# Reading a minibinder interface on a B30.2/SPRY domain

The surface covered by this 65-residue helical minibinder consisted mostly of loops, with a few strand residues among them, and it mixed aromatic side chains with basic and small polar ones. It belonged to the target, a B30.2/SPRY domain-containing protein from birds (Neognathae).

Target sequence: MLNKFNSLFFFFFLPPSSPANVMLDPETAHPRLILSEDQKSVRWTDAEQDLPPTTPQRFDASSCVLGYQGFTLGSHYWEVEVARGRTWALGVARRSVPRKGWIRFQPEKGIWAMGRCRSGYRAFTSPVTTLPAPGETGRVRVALDYGGGQVAFYLDEREPPVFTFQKASFGGESVFPFFWVGRGSHLRLCP

Starting binder sequence: MAEFLNLSNEEFTRFGLRKVEEFLERKRRRGDDENIEEDFEKEVDKYGVMDDFLDFLLRELRRRR

Predicted complex (target, then binder):
Amino acid sequence: MLNKFNSLFFFFFLPPSSPANVMLDPETAHPRLILSEDQKSVRWTDAEQDLPPTTPQRFDASSCVLGYQGFTLGSHYWEVEVARGRTWALGVARRSVPRKGWIRFQPEKGIWAMGRCRSGYRAFTSPVTTLPAPGETGRVRVALDYGGGQVAFYLDEREPPVFTFQKASFGGESVFPFFWVGRGSHLRLCP
Amino acid sequence: MAEFLNLSNEEFTRFGLRKVEEFLERKRRRGDDENIEEDFEKEVDKYGVMDDFLDFLLRELRRRR
């Protein structure tokens, strides 16, 4: 049994062991975001609609939404399909992330994310990190290692991550799946 | 730039609006009205402004021209 560690000579960036069943929390969703009935997809809408009530938990300027379930331990991953759009971000956020006003995407503000902006693909470090444009991607895996303080992003799980936040400090808070959905964009959580 | 990293959300909004005003003032002084929006985008890119906040700032820039 213990001798199986010799097979670990394969140096891969393995995904965490626990897939998460992420569902989006409509009480956090910016008013311009429309969630599907199964809470597995989110899109930006130009249409005026009956605005949901303003609550302390709802993002009111930045077009963000959180997942329902927070994590305080363990290693978890989920996958997000970019069904449409050129402006989006995804990752994790602390429970205490600011909800009101225009939010800076930085670890110091409780956000660990990567995405695509008009200016290109970015990891939201301080200052931002420009990532190489991928040739083909419609799916991003997010991997959280709470205890190890890592948030990693994969375009292909057989390859090294395109970016990893190292030494993330979550301050003992729950961290939640985090999404920013720009105009014309539509993200879908994969089963 | 270090003080920029410590701003509250409200302070960051005011910082962005100040950049709009400063940018327009320079353009007026030069009499340069070409590529205003593209030039502003380039100028603020280093501050890590997300596209939705950038769109807000661009609306303010258009209103104040």

All structures and binding changes here were computed, and none was checked by experiment. Each round mutated the best binder so far, called the baseline, and was judged against it.

## 1. M50->L

M50->L left predicted binding about the same, and methionine stayed. From a binder loop, M50 lay against a hydrophobic patch formed by target F105, C117, F124 and W180. Leucine reached only F105 and F124, and binder D52 lost its hydrogen bond to the backbone of target S63. A shorter, branched hydrophobe apparently served about as well despite covering less of the patch.

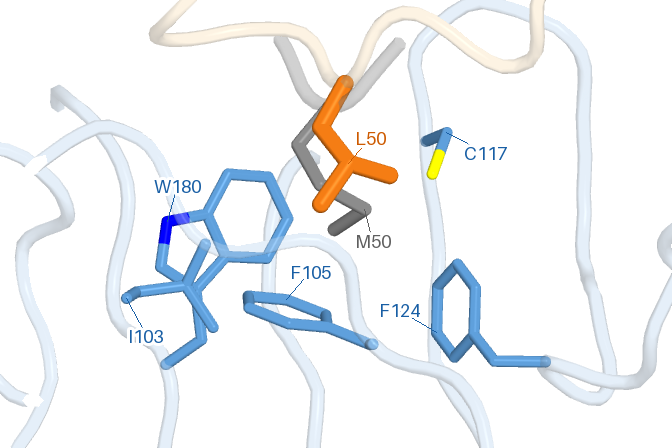
M50->L beside target F105, C117, F124 and W180, with the old side chain in gray, the new one in orange and target residues in blue. Each close-up shows one of several predicted models, with close polar atoms joined by dashes; the description keeps to bonds found in a majority of the models.

## 2. N6->D/M50->D

The double mutation N6->D/M50->D scored below the baseline and was dropped. Binder loop position 6 only grazed the target with either side chain. D50 hydrogen-bonded to target S62 and still met F105 and W180, but no longer C117 or F124. Stripping water from a carboxylate among aromatic rings is generally costly, although this round alone could not separate the two mutations.

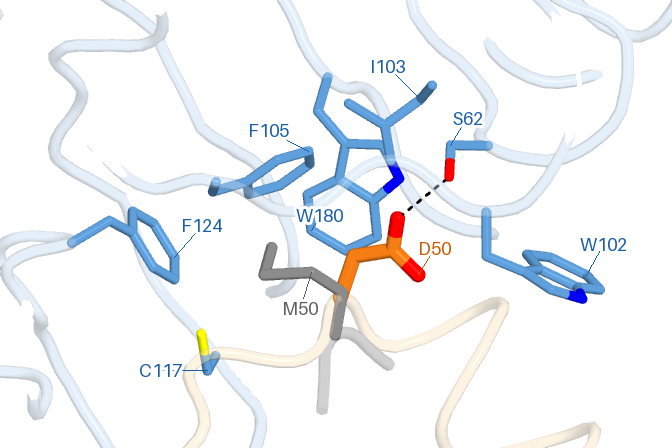
M50->D with target S62, F105, C117, F124 and W180.

## 3. M50->P

M50->P was predicted to impair binding and was not kept. The variant could not be placed reliably on the target, so there were no new contacts to interpret. Proline lacks methionine's reach and restricts the backbone, and either property might have disturbed the loop's fit over the hydrophobic patch.

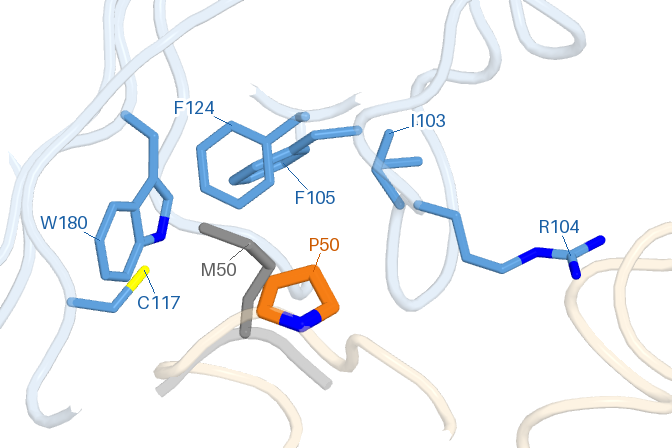
M50->P with target F105, C117, F124 and W180.

## 4. M50->D

On its own, M50->D gave a predicted loss, leaving the baseline unchanged. Aspartate again traded contact with target C117 and F124 for a hydrogen bond to target S62. Elsewhere, binder L54 settled against target R118, while binder T13 left target W102. The mutation was therefore unfavorable even without N6->D, probably because the new polar bond did not repay the cost of putting a charge in a greasy site.

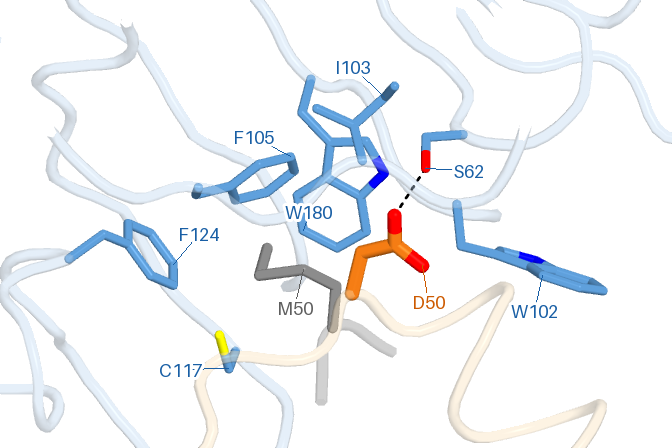
M50->D among target S62, F105, C117, F124 and W180.

## 5. F4->D

Predicted affinity increased with F4->D, which entered the baseline. In the binder's N-terminal loop, F4 had rested against target R104 and made a backbone hydrogen bond to it. Aspartate kept that bond and gave up the packing. In binder helix 1, N9 gained contact with target W102, and F12 with target I103. A negative charge near arginine may have helped, though no salt bridge appeared at this stage, and the helix's closer fit was another possible cause.

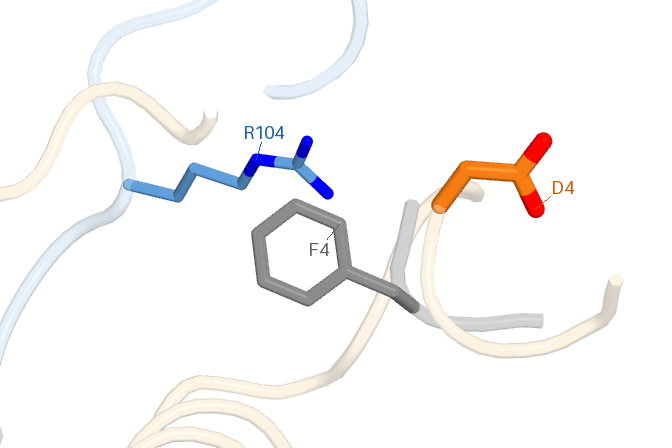
F4->D next to target R104.

## 6. D4->L/D55->E

The modelled interface deteriorated sharply with D4->L/D55->E, and neither mutation was retained. Locally, little changed: L4 kept the backbone hydrogen bond to target R104, and E55, in binder helix 3, kept the salt bridge to target R118.

Binder L7 gained a backbone hydrogen bond to target R104, but binder D51 lost one to target R118, and binder N9 and F12 parted from target P98 and I103, respectively. The longer acid may have shifted helix 3, or removing the charge at position 4 may have mattered. The blame could not be assigned to either alone.

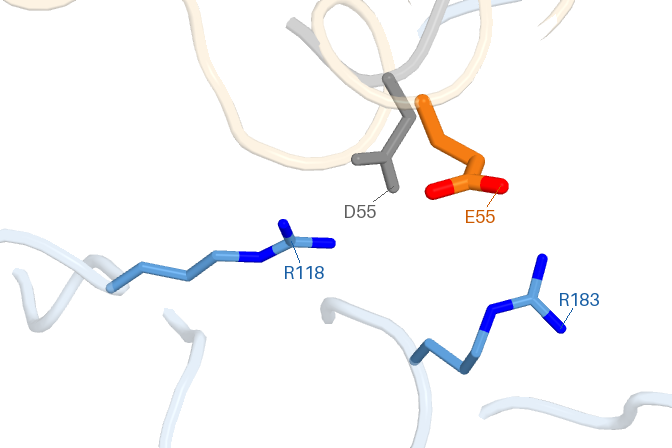
D55->E with target R118 and R183.

## 7. F53->W

F53->W produced a large predicted loss and was discarded. Both rings, projecting from binder helix 3, lay against target W102. With tryptophan, however, binder D51 lost its backbone hydrogen bond to target R118 and its contact with W180, and binder F12 left target I103. The bulkier indole plausibly pushed neighboring parts of the interface out of register, a risk even when one aromatic replaces another.

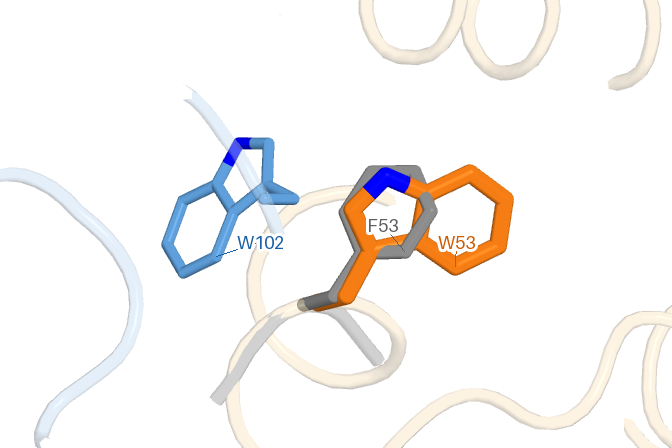
F53->W beside target W102.

## 8. N9->T/G16->M

N9->T/G16->M scored above the baseline, and both helix 1 mutations were carried forward. N9 had touched target P98, G101, W102 and I103. Threonine retained P98 and I103, along with the hydrogen bond to the backbone of target K100. Position 16 had no persistent target contact before or after.

Binder D4 now formed a salt bridge with target R104, while binder F12 lost target I103 and binder D51 lost its backbone bond to target R118. Those same losses had accompanied the previous two rounds, so they were poor guides to the outcome. Replacing glycine may have steadied the helix, but neither mutation was tested alone.

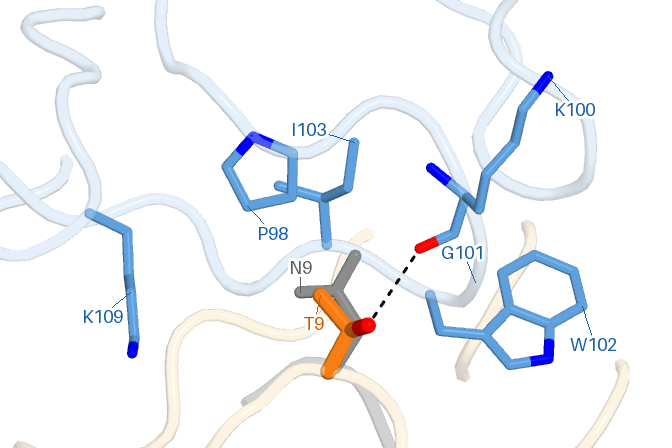
N9->T with target P98, K100, G101, W102 and I103.

## 9. D4->Y

D4->Y was predicted to improve binding, and this variant became the baseline. Position 4 exchanged its salt bridge with target R104 for a backbone hydrogen bond. Nearby, binder L5 gained a backbone bond to target Q106 and contact with P127, and binder L7 gained a backbone bond to target R104. In return, binder T9 let go of target P98 and K100, and binder Y47 lost its backbone bond to target R104.

The benefit may have come from reseating the N-terminal loop. The contacts did not explain why tyrosine beat aspartate when aspartate had beaten phenylalanine, though helix 1 had changed between those comparisons.

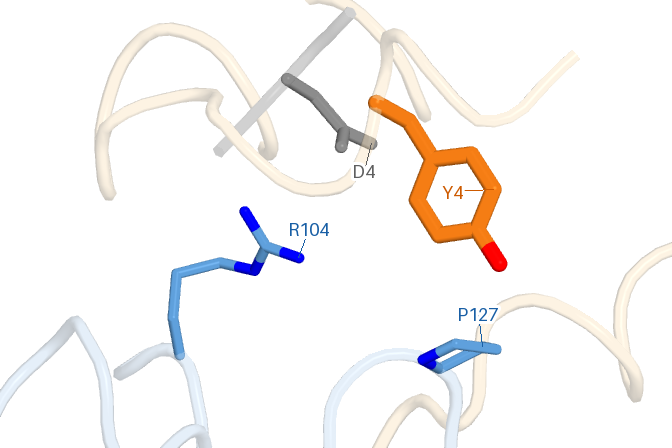
D4->Y with target R104 and P127.

## 10. D52->I

Predicted affinity decreased steeply with D52->I, so aspartate remained. From binder helix 3, D52 had hydrogen-bonded to target W180 and to both the side chain and backbone of target S63, while nestling against W102 and W180. The mutant had no dependable modelled placement. Isoleucine's side chain cannot accept hydrogen bonds, which suggested that this site needed a polar group despite its aromatic surroundings.

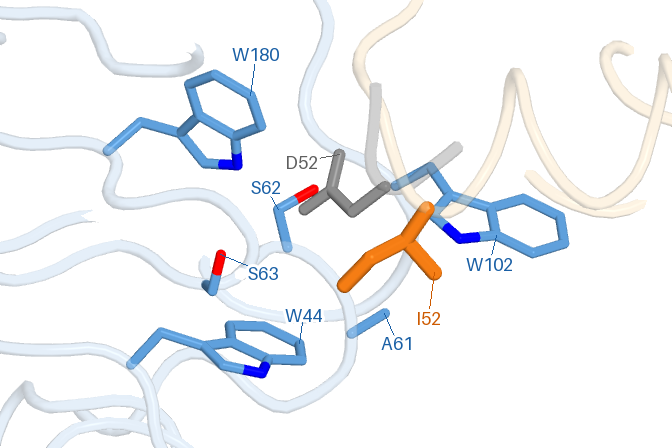
D52->I with target S62, S63, W102 and W180.

## 11. G48->F

G48->F scored about level with the baseline and was not adopted. The binder's loop glycine had only brushed target R122 and V128, whereas phenylalanine lay against both, as well as C117 and F124. Meanwhile, the salt bridge between binder D45 and target R122 disappeared. The added packing may have been offset by that loss, or by strain in a loop that suited glycine.

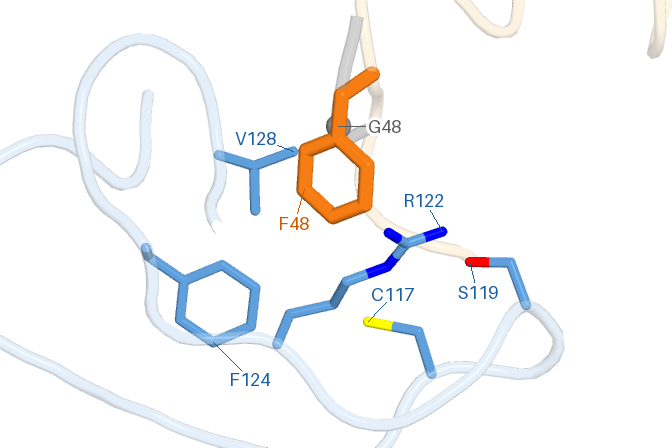
G48->F with target C117, R122, F124 and V128.

## 12. T13->R

With T13->R the modelled interface deteriorated, and threonine was kept. In binder helix 1, T13 had been at the edge of contact with target W102, and arginine reached far enough to lie against it. Arginine often pairs well with an indole ring, so the contacts did not explain the result. Extra positive charge near an already basic surface was one possible cost.

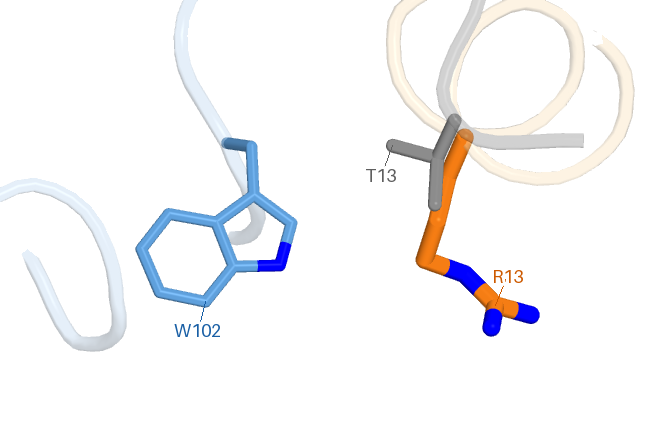
T13->R near target W102.

## 13. D52->A/F56->D

D52->A/F56->D scored far below the baseline and was rejected. No trustworthy bound arrangement emerged. Alanine removed the carboxylate that had bonded to target S63 and W180, while aspartate replaced a helix 3 ring that had leaned on target W102. The result agreed with round 10 on the likely value of binder D52, but it did not isolate the contribution of F56.

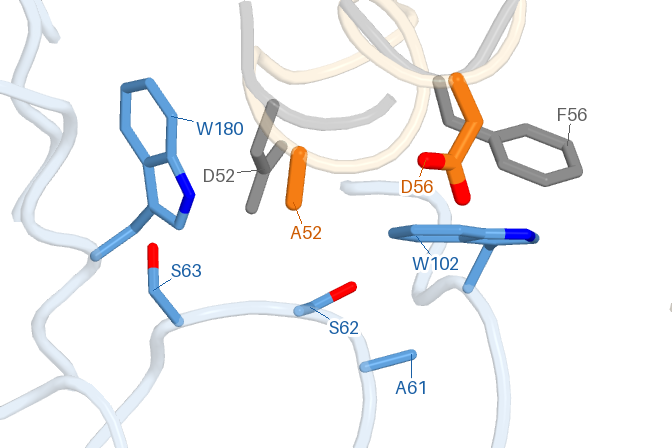
D52->A/F56->D with target S63, W102 and W180.

## 14. T9->R/F53->I

A large predicted loss followed T9->R/F53->I, and the baseline stood. Binder T9 had sat against target G101 and W102, and binder F53 had also touched W102. The mutant's position was too uncertain for its contacts to be read. Arginine might have crowded the target loop, or isoleucine might have been a poor substitute for a flat ring, and both could have applied.

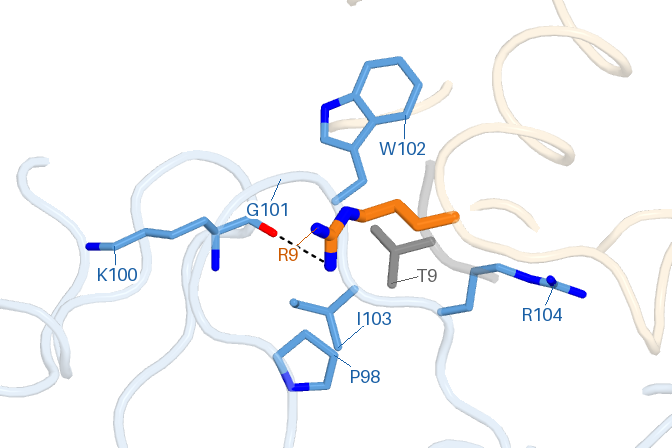
T9->R with target P98, K100, G101, W102, I103 and R104.

## 15. M50->D

Made on the updated baseline, M50->D was predicted to impair binding severely and was again set aside. As before, aspartate bonded to target S62, kept F105 and W180, and lost C117 and F124. Binder D51 regained its backbone bond to target R118, but the N-terminal loop loosened: binder L5 lost target Q106 and P127, and binder N6 lost its backbone bond to target K109. These wider effects might explain why the penalty exceeded that of round 4.

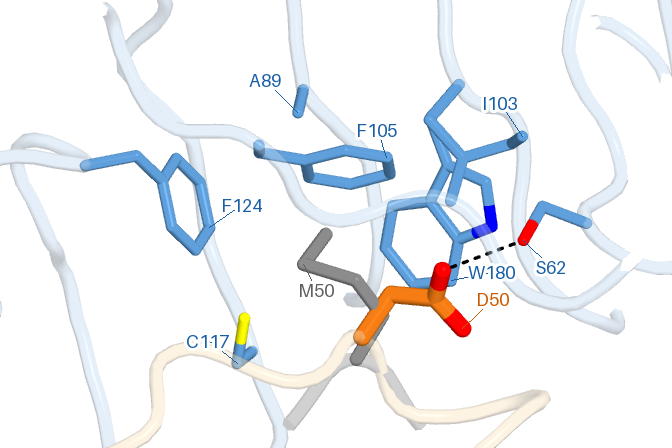
M50->D with target S62, A89, F105, C117, F124 and W180.

## 16. D55->L

D55->L decreased predicted affinity and was not carried forward. The helix 3 aspartate had formed a salt bridge with target R118, which leucine scarcely reached. Binder E41 picked up a salt bridge to the same arginine, but this replacement apparently did not make up for the original pairing.

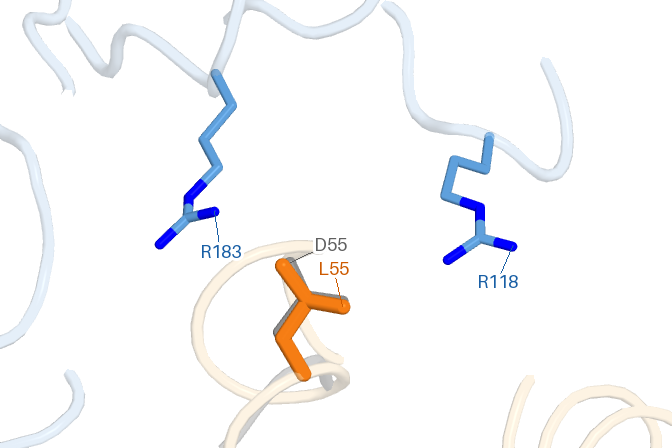
D55->L beside target R118 and R183.

## 17. D51->W

The modelled interface deteriorated greatly with D51->W, so the baseline was retained. In binder helix 3, D51 had fitted against target T87, C117, R118 and W180, holding R118 through both a salt bridge and a hydrogen bond to its backbone. Tryptophan touched target R118, W180 and R183 but made neither polar interaction.

Binder D55 also lost its bridge to target R118, and binder L5 and N6 lost their backbone bonds to target Q106 and K109. New links from binder E41 to target R118 and from binder L5 to target R104 did not appear to compensate. The site seemed suited to a small acid in both shape and charge.

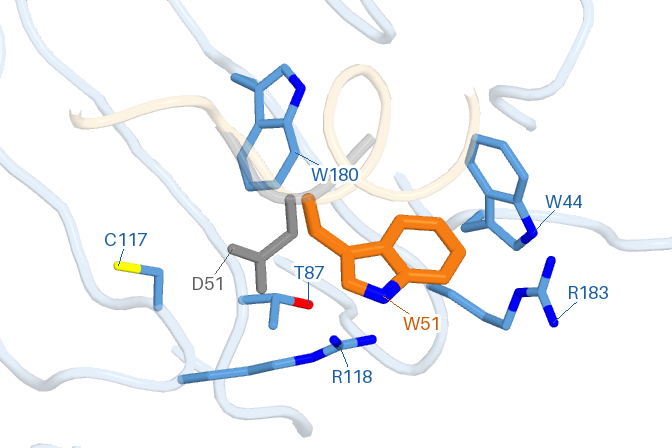
D51->W with target T87, C117, R118, W180 and R183.

## The best design and what the predictions favored

The best design was the round 9 variant, which carried F4->Y/N9->T/G16->M and scored far above the start.

Final binder sequence: MAEYLNLSTEEFTRFMLRKVEEFLERKRRRGDDENIEEDFEKEVDKYGVMDDFLDFLLRELRRRR

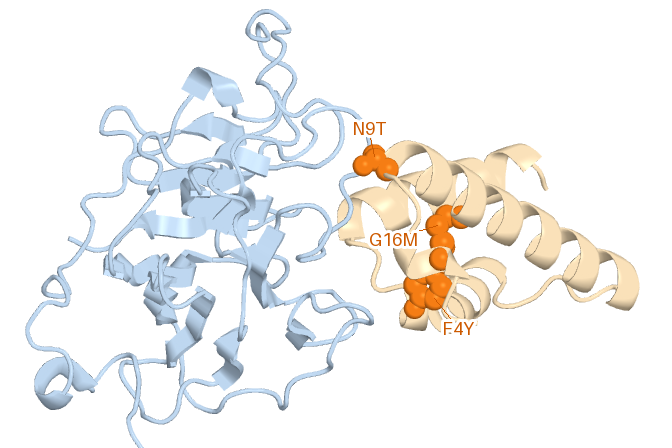
The whole final complex, with the target in pale blue, the binder in pale orange and the side chains from F4->Y/N9->T/G16->M as orange spheres.

The predictions favored an interface built around binder helix 3 and the loop before it. Aspartates at 51 and 55 engaged target R118, and another at 52 hydrogen-bonded to target S63 and W180. Binder position 50 suited methionine or leucine against target F105 and F124. Binder phenylalanines 53 and 56 met target W102, although F56 was never varied alone.

Toward the edges, the predictions favored tyrosine at binder position 4, in a loop whose backbone bonded to target R104, Q106 and K109, and the combination of T9 and M16 in helix 1. Binder D45 paired with target R122, and extra bulk at binder position 48 brought no predicted gain.

The computed results argued against aspartate or proline at binder position 50, hydrophobic replacements for the acids at 51, 52 and 55, tryptophan at 53, and arginine at 13. They favored keeping each acid with its polar partners and well-fitting hydrophobes on the target's aromatic rings over simply adding contact.